# Mutating a minibinder against a bacterial phosphotyrosine protein phosphatase I domain

The target was a bacterial phosphotyrosine protein phosphatase I domain-containing protein.

Target sequence: MNHLLFVCSQNRLRSPTAEHVFSAYRSVECMSAGTNNDAEVALSGELVEWADIIFVMEKAHRNKLSSKFKRHLAGKRVICLDIPDDYEYMQEELVQLLKTRVSRHVPDLAAGGLAVHPADMR

Starting binder and first baseline: SRAELFEAKPNLHFLRALAAGKKISEKEKEENFKNLLNFLKKKGLEEYIKELEEYFKKGDYRKMVRLYKKIYFRKFLRQ

A model of the two together, with the target as the first chain:
């Protein structure tokens, strides 16, 4: 089972969108957090340890992750999606970018099937 | 459990939509919040209901997301 952790600065828009989108797949479990101390859910060593793959939205997030949580990152894949802070929560363009860029790194994502109801993707 | 995780996700999405300022009618807000409270009652998590009700009355939706996500982390996703 792959544990996916999505990381942006504030955990309000990009990383929560990713968490919601990919929580629909049975093959993964998803969480999200922010690098800033005032984030909705602040990134922690416990979350980093829980993750198998960590998706950051920008290089700055990867830099903060690497500097603050170096000891927790052993054996973890960290992937930068290069998604700028230009989107609202669940904006359709953001959803499509996330689907495209995340799926390249999780090849068995769709193999377990979807449990998502179409209405949940609004 | 994973089934519980799947059941919990619609409530998290609802609270995030409120916190993000999505336009949701007052009737729809109340119905979805009632569903969230019934979910917590079903799972034996009544201890959080009073605090969620206070935040809902105040419109403090970000605090609702934060509290619900804490429950979600601890009860449904990972030990």
């Amino acid at each position: 089972m792959n544990h996916l952790l999505f990381v942006c600065s504030q955990n309000r828009l990009r990383s929560p969108t990713a968490e919601h989108v990919f929580s629909a797949y049975r093959s993964v479990e998803c969480m999200s957090a922010g690098t800033n101390n005032d984030a909705e859910v602040a990134l922690s060593g416990e979350l980093v340890e829980w993750a198998d793959i960590i998706f950051v939205m920008e290089k700055a997030h990867r830099n903060k992750l690497s500097s603050k949580f170096k000891r927790h990152l052993a054996g973890k894949r960290v992937i930068c999606l290069d998604i700028p802070d230009d989107y609202e929560y669940m904006q359709e363009e953001l959803v499509q970018l996330l689907k495209t860029r995340v799926s390249r790194h999780v090849p068995d994502l769709a193999a377990g099937g979807l449990a998502v109801h179409p209405a949940d993707m609004r | 459990s994973r089934a519980e995780l799947f059941e919990a996700k619609p409530n998290l999405h609802f609270l995030r939509a409120l916190a993000a300022g999505k336009k949701i009618s007052e009737k729809e807000k109340e119905e979805n919040f009632k569903n969230l409270l019934n979910f917590l009652k079903k799972k034996g998590l009544e201890e959080y209901i009073k605090e969620l009700e206070e935040y809902f009355k105040k419109g403090d939706y970000r605090k609702m997301v934060r509290l619900y996500k804490k429950i979600y982390f601890r009860k449904f996703l990972r030990q």

All structures and binding outcomes described here were computed, and none was measured.

## 1. Arg62Leu

Binder Arg62, in helix 4, formed a salt bridge with target Glu40 and lay against the like-charged target Arg12. Leucine was predicted to impair binding greatly. It still touched Glu40 but could not pair with its charge, suggesting that the salt bridge had outweighed any repulsion from Arg12.

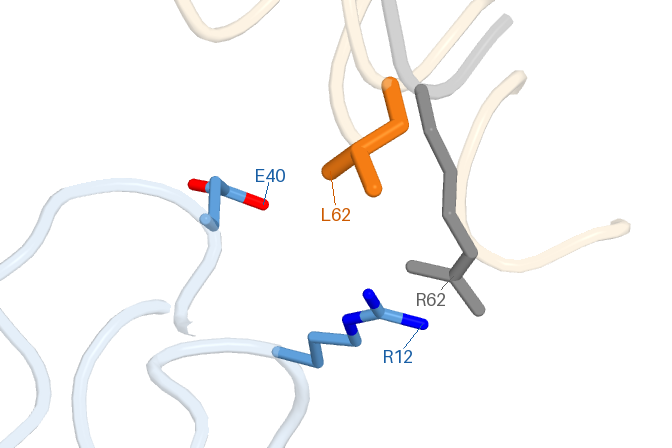
Arg62Leu beside target Arg12 and Glu40, with the old side chain gray, the new one orange and target residues blue. Here and below, any dashes link polar atoms that lie close in one sampled model; the text goes by what most predictions agree on, which may be fewer bonds.

## 2. Lys9His

In helix 1, binder Lys9 paired with target Glu19 and hydrogen-bonded to target Ser23. Histidine left predicted binding about the same, and the baseline stood. The ring touched both residues and hydrogen-bonded to target His20, perhaps offsetting the lost salt bridge.

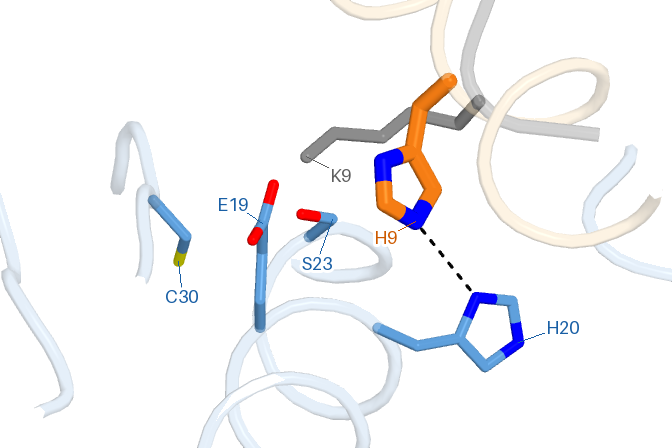
Lys9His with target Glu19, His20 and Ser23.

## 3. Arg62Asn/Arg66Lys/Leu77Met

Along binder helix 4, Arg62 paired with target Glu40, Arg66 hydrogen-bonded to the target backbone at Ala39 and Glu40, and Leu77 rested on target Glu29, Met31 and Trp50. The mutant came out behind in the prediction. Met77 kept leucine's partners, but Asn62 bonded only to target Arg12 and Lys66 lost the backbone bonds. A looser hold around Glu40 may have been responsible.

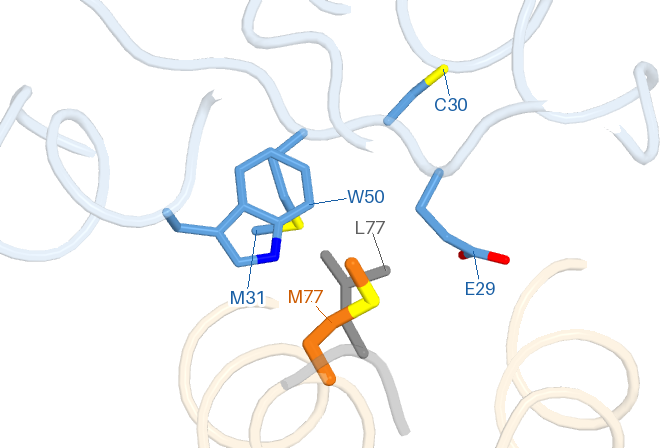
Leu77Met with target Glu29, Met31 and Trp50.

## 4. His13Leu

Binder His13, in helix 1, touched target His20, Tyr89 and Met90 and hydrogen-bonded to the tyrosine. The mutation was predicted to impair binding. Leucine retained only the His20 contact, and its inability to hydrogen-bond probably suited these polar rings poorly.

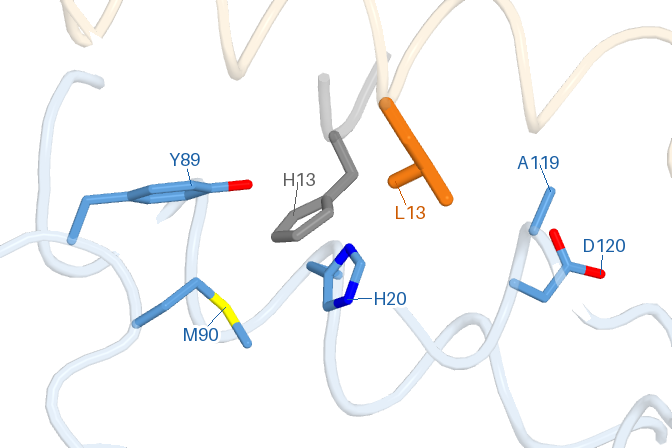
His13Leu with target His20, Tyr89 and Met90.

## 5. Leu12Met/Arg16Leu/Arg78Asn

In binder helix 1, Leu12 grazed target Glu19, while Arg16 paired with that glutamate, hydrogen-bonded to target Ser32 and lay against target Pro16 and Tyr89. Binder loop residue Arg78 had no lasting partner. The prediction put this mutant behind. Met12 changed little and Asn78 reached target Glu46 and Trp50, but Leu16 merely brushed Tyr89. Losing the Arg16 network was the likeliest cause, though it was not isolated.

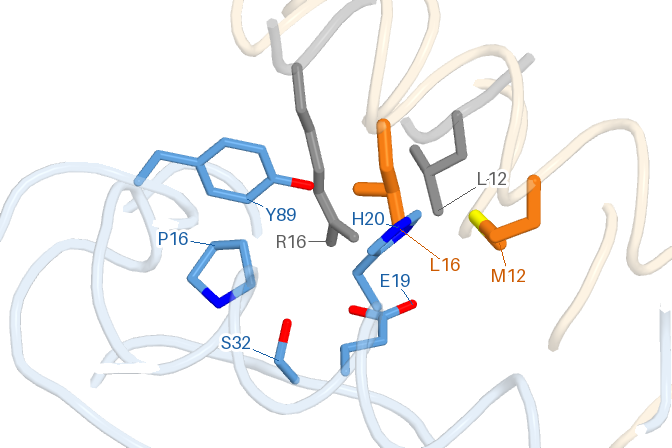
Arg16Leu and Leu12Met with target Pro16, Glu19, Ser32 and Tyr89.

## 6. Arg2Met

Early in helix 1, binder Arg2 touched target Met1 and Glu29 and hydrogen-bonded to the target backbone at Arg26 and Val28. Methionine was predicted to impair binding. It found no stable partner, which probably left this end of the helix less well anchored.

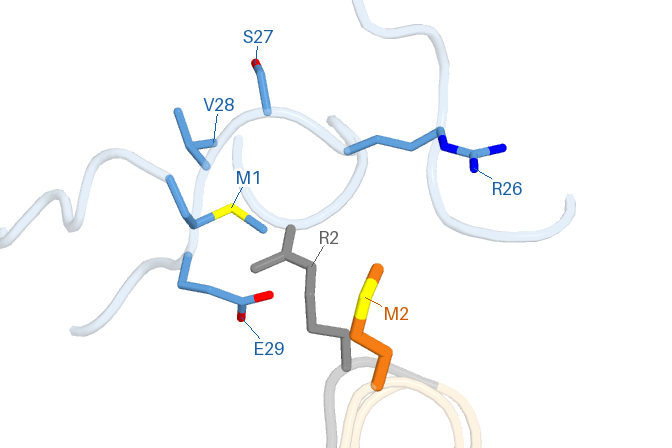
Arg2Met with target Met1, Arg26, Val28 and Glu29.

## 7. His13Asn/Lys34Gln/Lys69Arg

Binder His13 touched target His20, Tyr89 and Met90, while Lys34 in helix 2 had no regular target partner. Binder Lys69, in helix 4, paired with target Glu19 and hydrogen-bonded to target Asn11 and Ser32. The mutant came out about level in the prediction and was not kept. Arg69 preserved the salt bridge, and Asn13 hydrogen-bonded to His20, something leucine could not do. Retaining polar contacts may explain the tolerance.

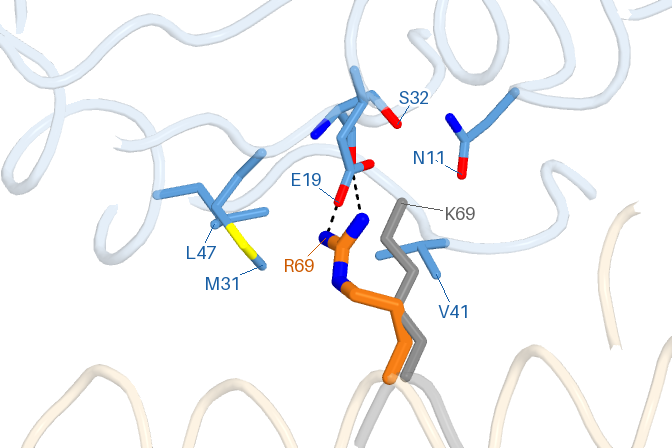
Lys69Arg with target Glu19, Met31, Ser32 and Val41.

## 8. Phe6Leu/Arg16Phe/Tyr72Arg

In binder helix 1, Phe6 touched target Ala115 and Arg16 held target Glu19 and Ser32; in helix 4, Tyr72 met target Met31. Together the mutations were predicted to impair binding. The binder moved, with Leu6 near target Glu29, Arg72 paired with it, and Phe16 against target Glu19 and His20. Loss of the Arg16 polar bonds was again a plausible contributor.

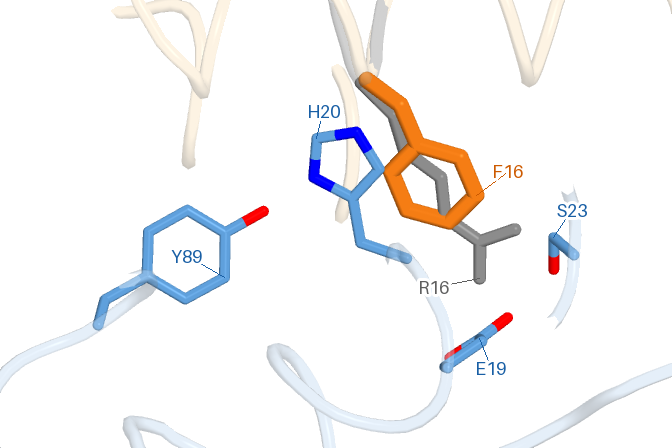
Arg16Phe with target Glu19, His20, Ser23 and Tyr89, the old binder superimposed on the new pose.

## 9. Arg16Trp

Binder Arg16, the partner of target Glu19 and Ser32, was now replaced alone. Tryptophan came out behind in the prediction. It touched only target Pro16, the binder shifted, and binder His13 lost its hydrogen bond to target Tyr89. Bulk apparently could not replace arginine's charge and hydrogen bonding.

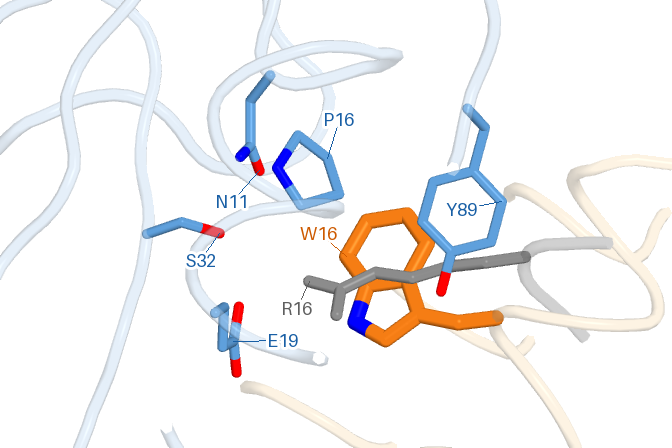
Arg16Trp with target Pro16, Glu19, Ser32 and Tyr89.

## 10. Arg62Lys/Leu77Val/Arg78Tyr

Binder Arg62 paired with target Glu40, Leu77 covered target Glu29, Met31 and Trp50, and binder Arg78 was largely free. This combination was predicted to impair binding. Tyr78 gained target Glu46 and Trp50, but the shorter Val77 scarcely reached its patch, and Lys62 lost the salt bridge while remaining beside positive target Arg12. Either loss could have mattered.

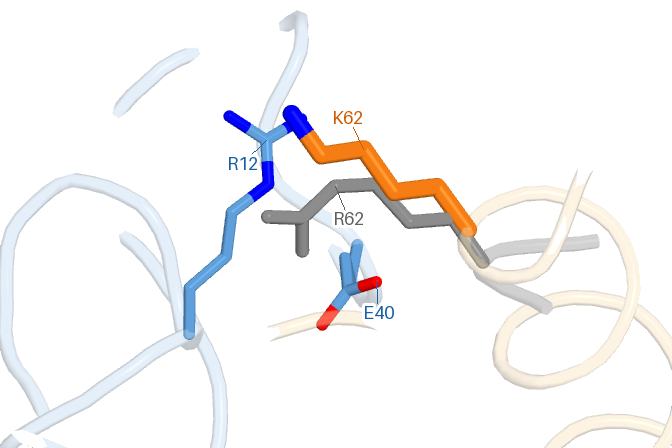
Arg62Lys with target Arg12 and Glu40.

## 11. Pro10Phe/Leu12Ala/Arg66Lys

In binder helix 1, Pro10 made no persistent target contact and Leu12 grazed target Glu19. Binder Arg66 bonded to the target backbone at Ala39 and Glu40. The mutant came out far ahead in the prediction and became the baseline.

The contacts did not explain the gain: Phe10 only brushed target Asp120, Ala12 had no steady partner, and Lys66 hardly reached Glu40. Proline lacks a backbone amide hydrogen, so replacing it may have stabilized helix 1, but none of these mutations was tested alone.

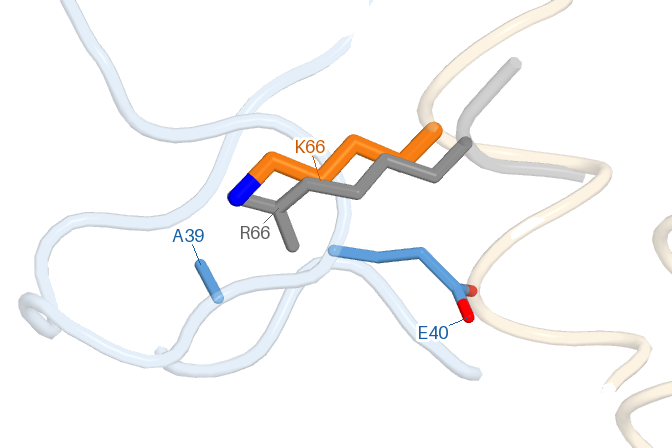
Arg66Lys with target Ala39 and Glu40.

## 12. Val65Met

Binder Val65, in helix 4, sat against target Glu40. Methionine was predicted to impair binding severely relative to the new baseline. It lost that contact and the binder moved, breaking the hydrogen bonds from binder His13 to target Tyr89 and binder Arg16 to target Ser32. The longer side chain probably did not fit.

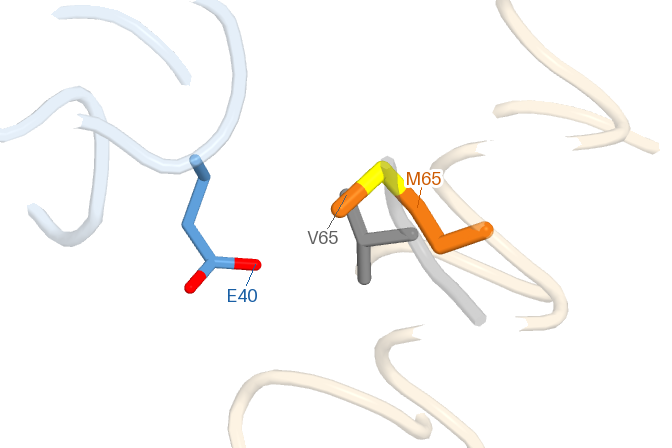
Val65Met with target Glu40.

## 13. Ala17Met

Binder Ala17, in helix 1, lightly touched target Tyr89. Predicted binding was essentially unchanged by methionine, so alanine stayed. The contact remained marginal, suggesting that the extra length added no useful surface.

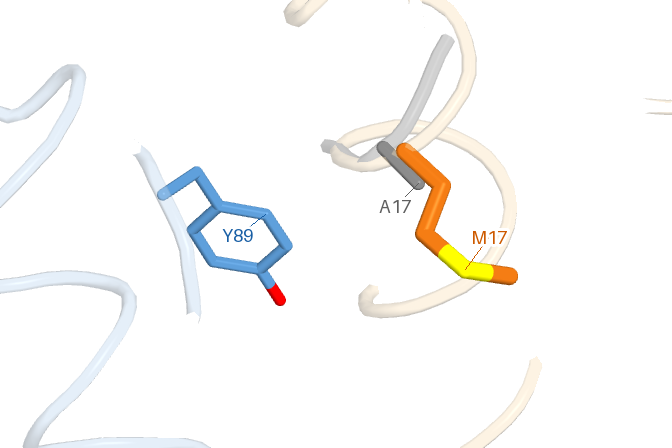
Ala17Met with target Tyr89.

## 14. Phe6Glu

In the current baseline, binder Phe6 leaned on target His117. Glutamate was predicted to improve binding and was carried forward. Glu6 touched target Ala115, while binder Arg62 and Lys66 gained hydrogen bonds to the target backbone from Asp38 to Glu40. Since Glu6 formed no salt bridge, the benefit may have come indirectly, through better seating of helix 4.

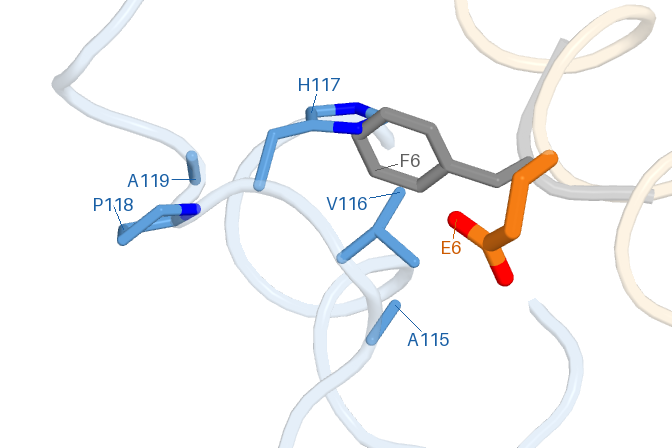
Phe6Glu with target Ala115, Val116 and His117.

## 15. Arg16Phe

Binder Arg16 now paired with target Glu19 and Glu40, hydrogen-bonded to target Asn11 and Ser32, and touched target Pro16 and Tyr89. Phenylalanine fell far behind in the prediction. The binder was displaced, with the ring against target Glu19, His20 and Ser23. As with leucine and tryptophan, an uncharged side chain seemed unable to satisfy this acidic site.

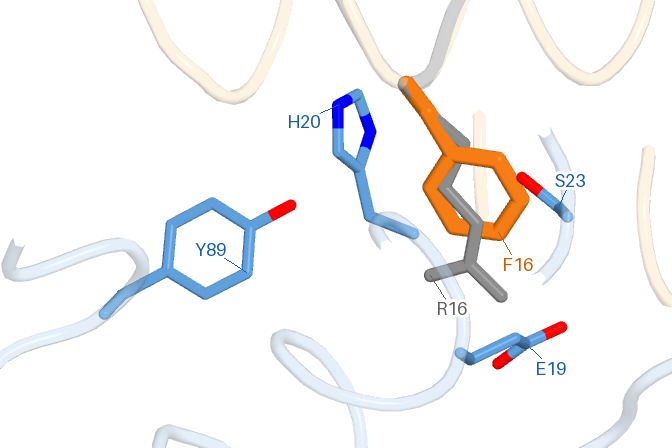
Arg16Phe with target Glu19, His20 and Ser23, the old binder overlaid on the new pose.

## 16. Lys9Gln/Lys22Phe/Lys69Trp

Binder Lys9 and loop residue Lys22 hydrogen-bonded to the target backbone at Ser23 and Tyr89, respectively. Binder Lys69 paired with target Glu19 and lay against target Met31 and Val41. Replacing all three was predicted to impair binding greatly. The mutant could not be placed reliably, so its contacts offered no explanation. Bulky, neutral Trp69 was one suspect, as arginine had been tolerated there.

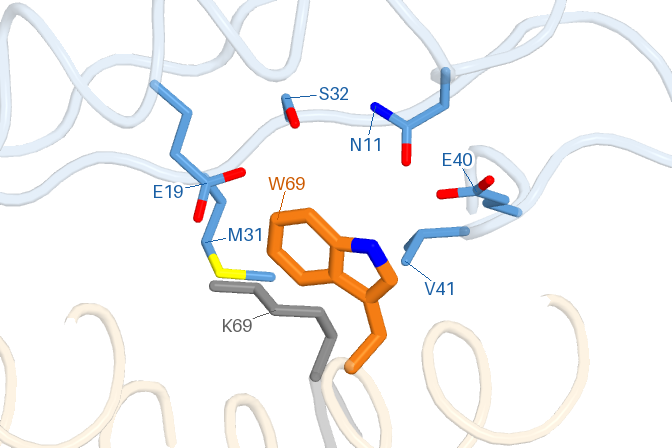
Lys69Trp with target Glu19, Met31 and Val41, the mutant superimposed on the baseline pose.

## 17. Glu6Gln/His13Met/Lys66His

Binder Glu6 touched target Ala115, His13 met target His20 and Tyr89, and Lys66 bonded to the target backbone at Ala39 and Glu40. The prediction placed this mutant far behind. Gln6 only skimmed Ala115, Met13 lost Tyr89, and His66 kept just the Glu40 bond. Binder Arg16 also lost its salt bridge to Glu40. A nonpolar residue at position 13 may again have hurt, although the effects could not be separated.

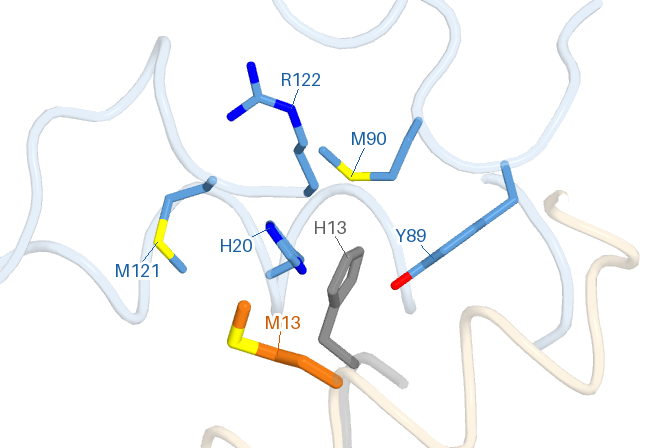
His13Met with target His20, Tyr89 and Met90.

## The final design and what the predictions favored

The best design was mutant 14, carrying Phe6Glu/Pro10Phe/Leu12Ala/Arg66Lys. It came out far ahead of the starting binder in the prediction, with a confidently modelled interface.

Final sequence: SRAELEEAKFNAHFLRALAAGKKISEKEKEENFKNLLNFLKKKGLEEYIKELEEYFKKGDYRKMVKLYKKIYFRKFLRQ

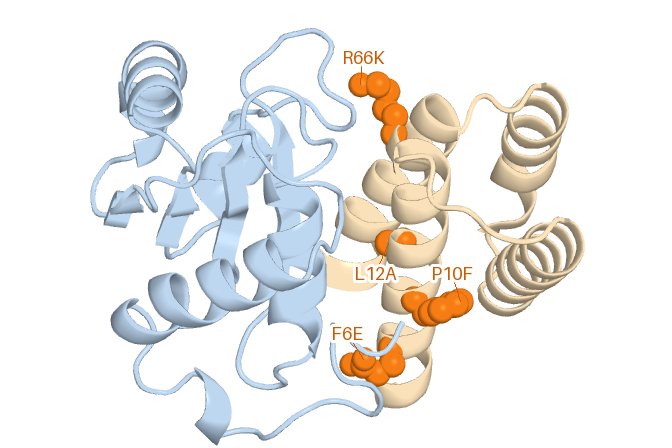
The final complex, with the target pale blue, the binder pale orange and the mutated side chains as orange spheres.

The predictions favored positive binder side chains around target Glu19 and Glu40. Arg16 was the clearest case, as every mutant replacing it fell behind. Position 62 also did best as arginine, and position 69 accepted lysine or, in combination, arginine. Elsewhere on the binder, they favored a hydrogen-bonding residue at 13 beside target His20 and Tyr89, compact valine at 65, and arginine over methionine at 2. Binder Tyr72, Phe73 and Leu77 supplied hydrophobic contact around target Met31, though their individual contributions were not isolated.

The predicted gains came from outside this core: glutamate at binder position 6, and Phe10, Ala12 and Lys66 as a set. The changes to avoid were hydrophobic replacements at binder positions 2, 13, 16 and 62, and a long side chain at 65.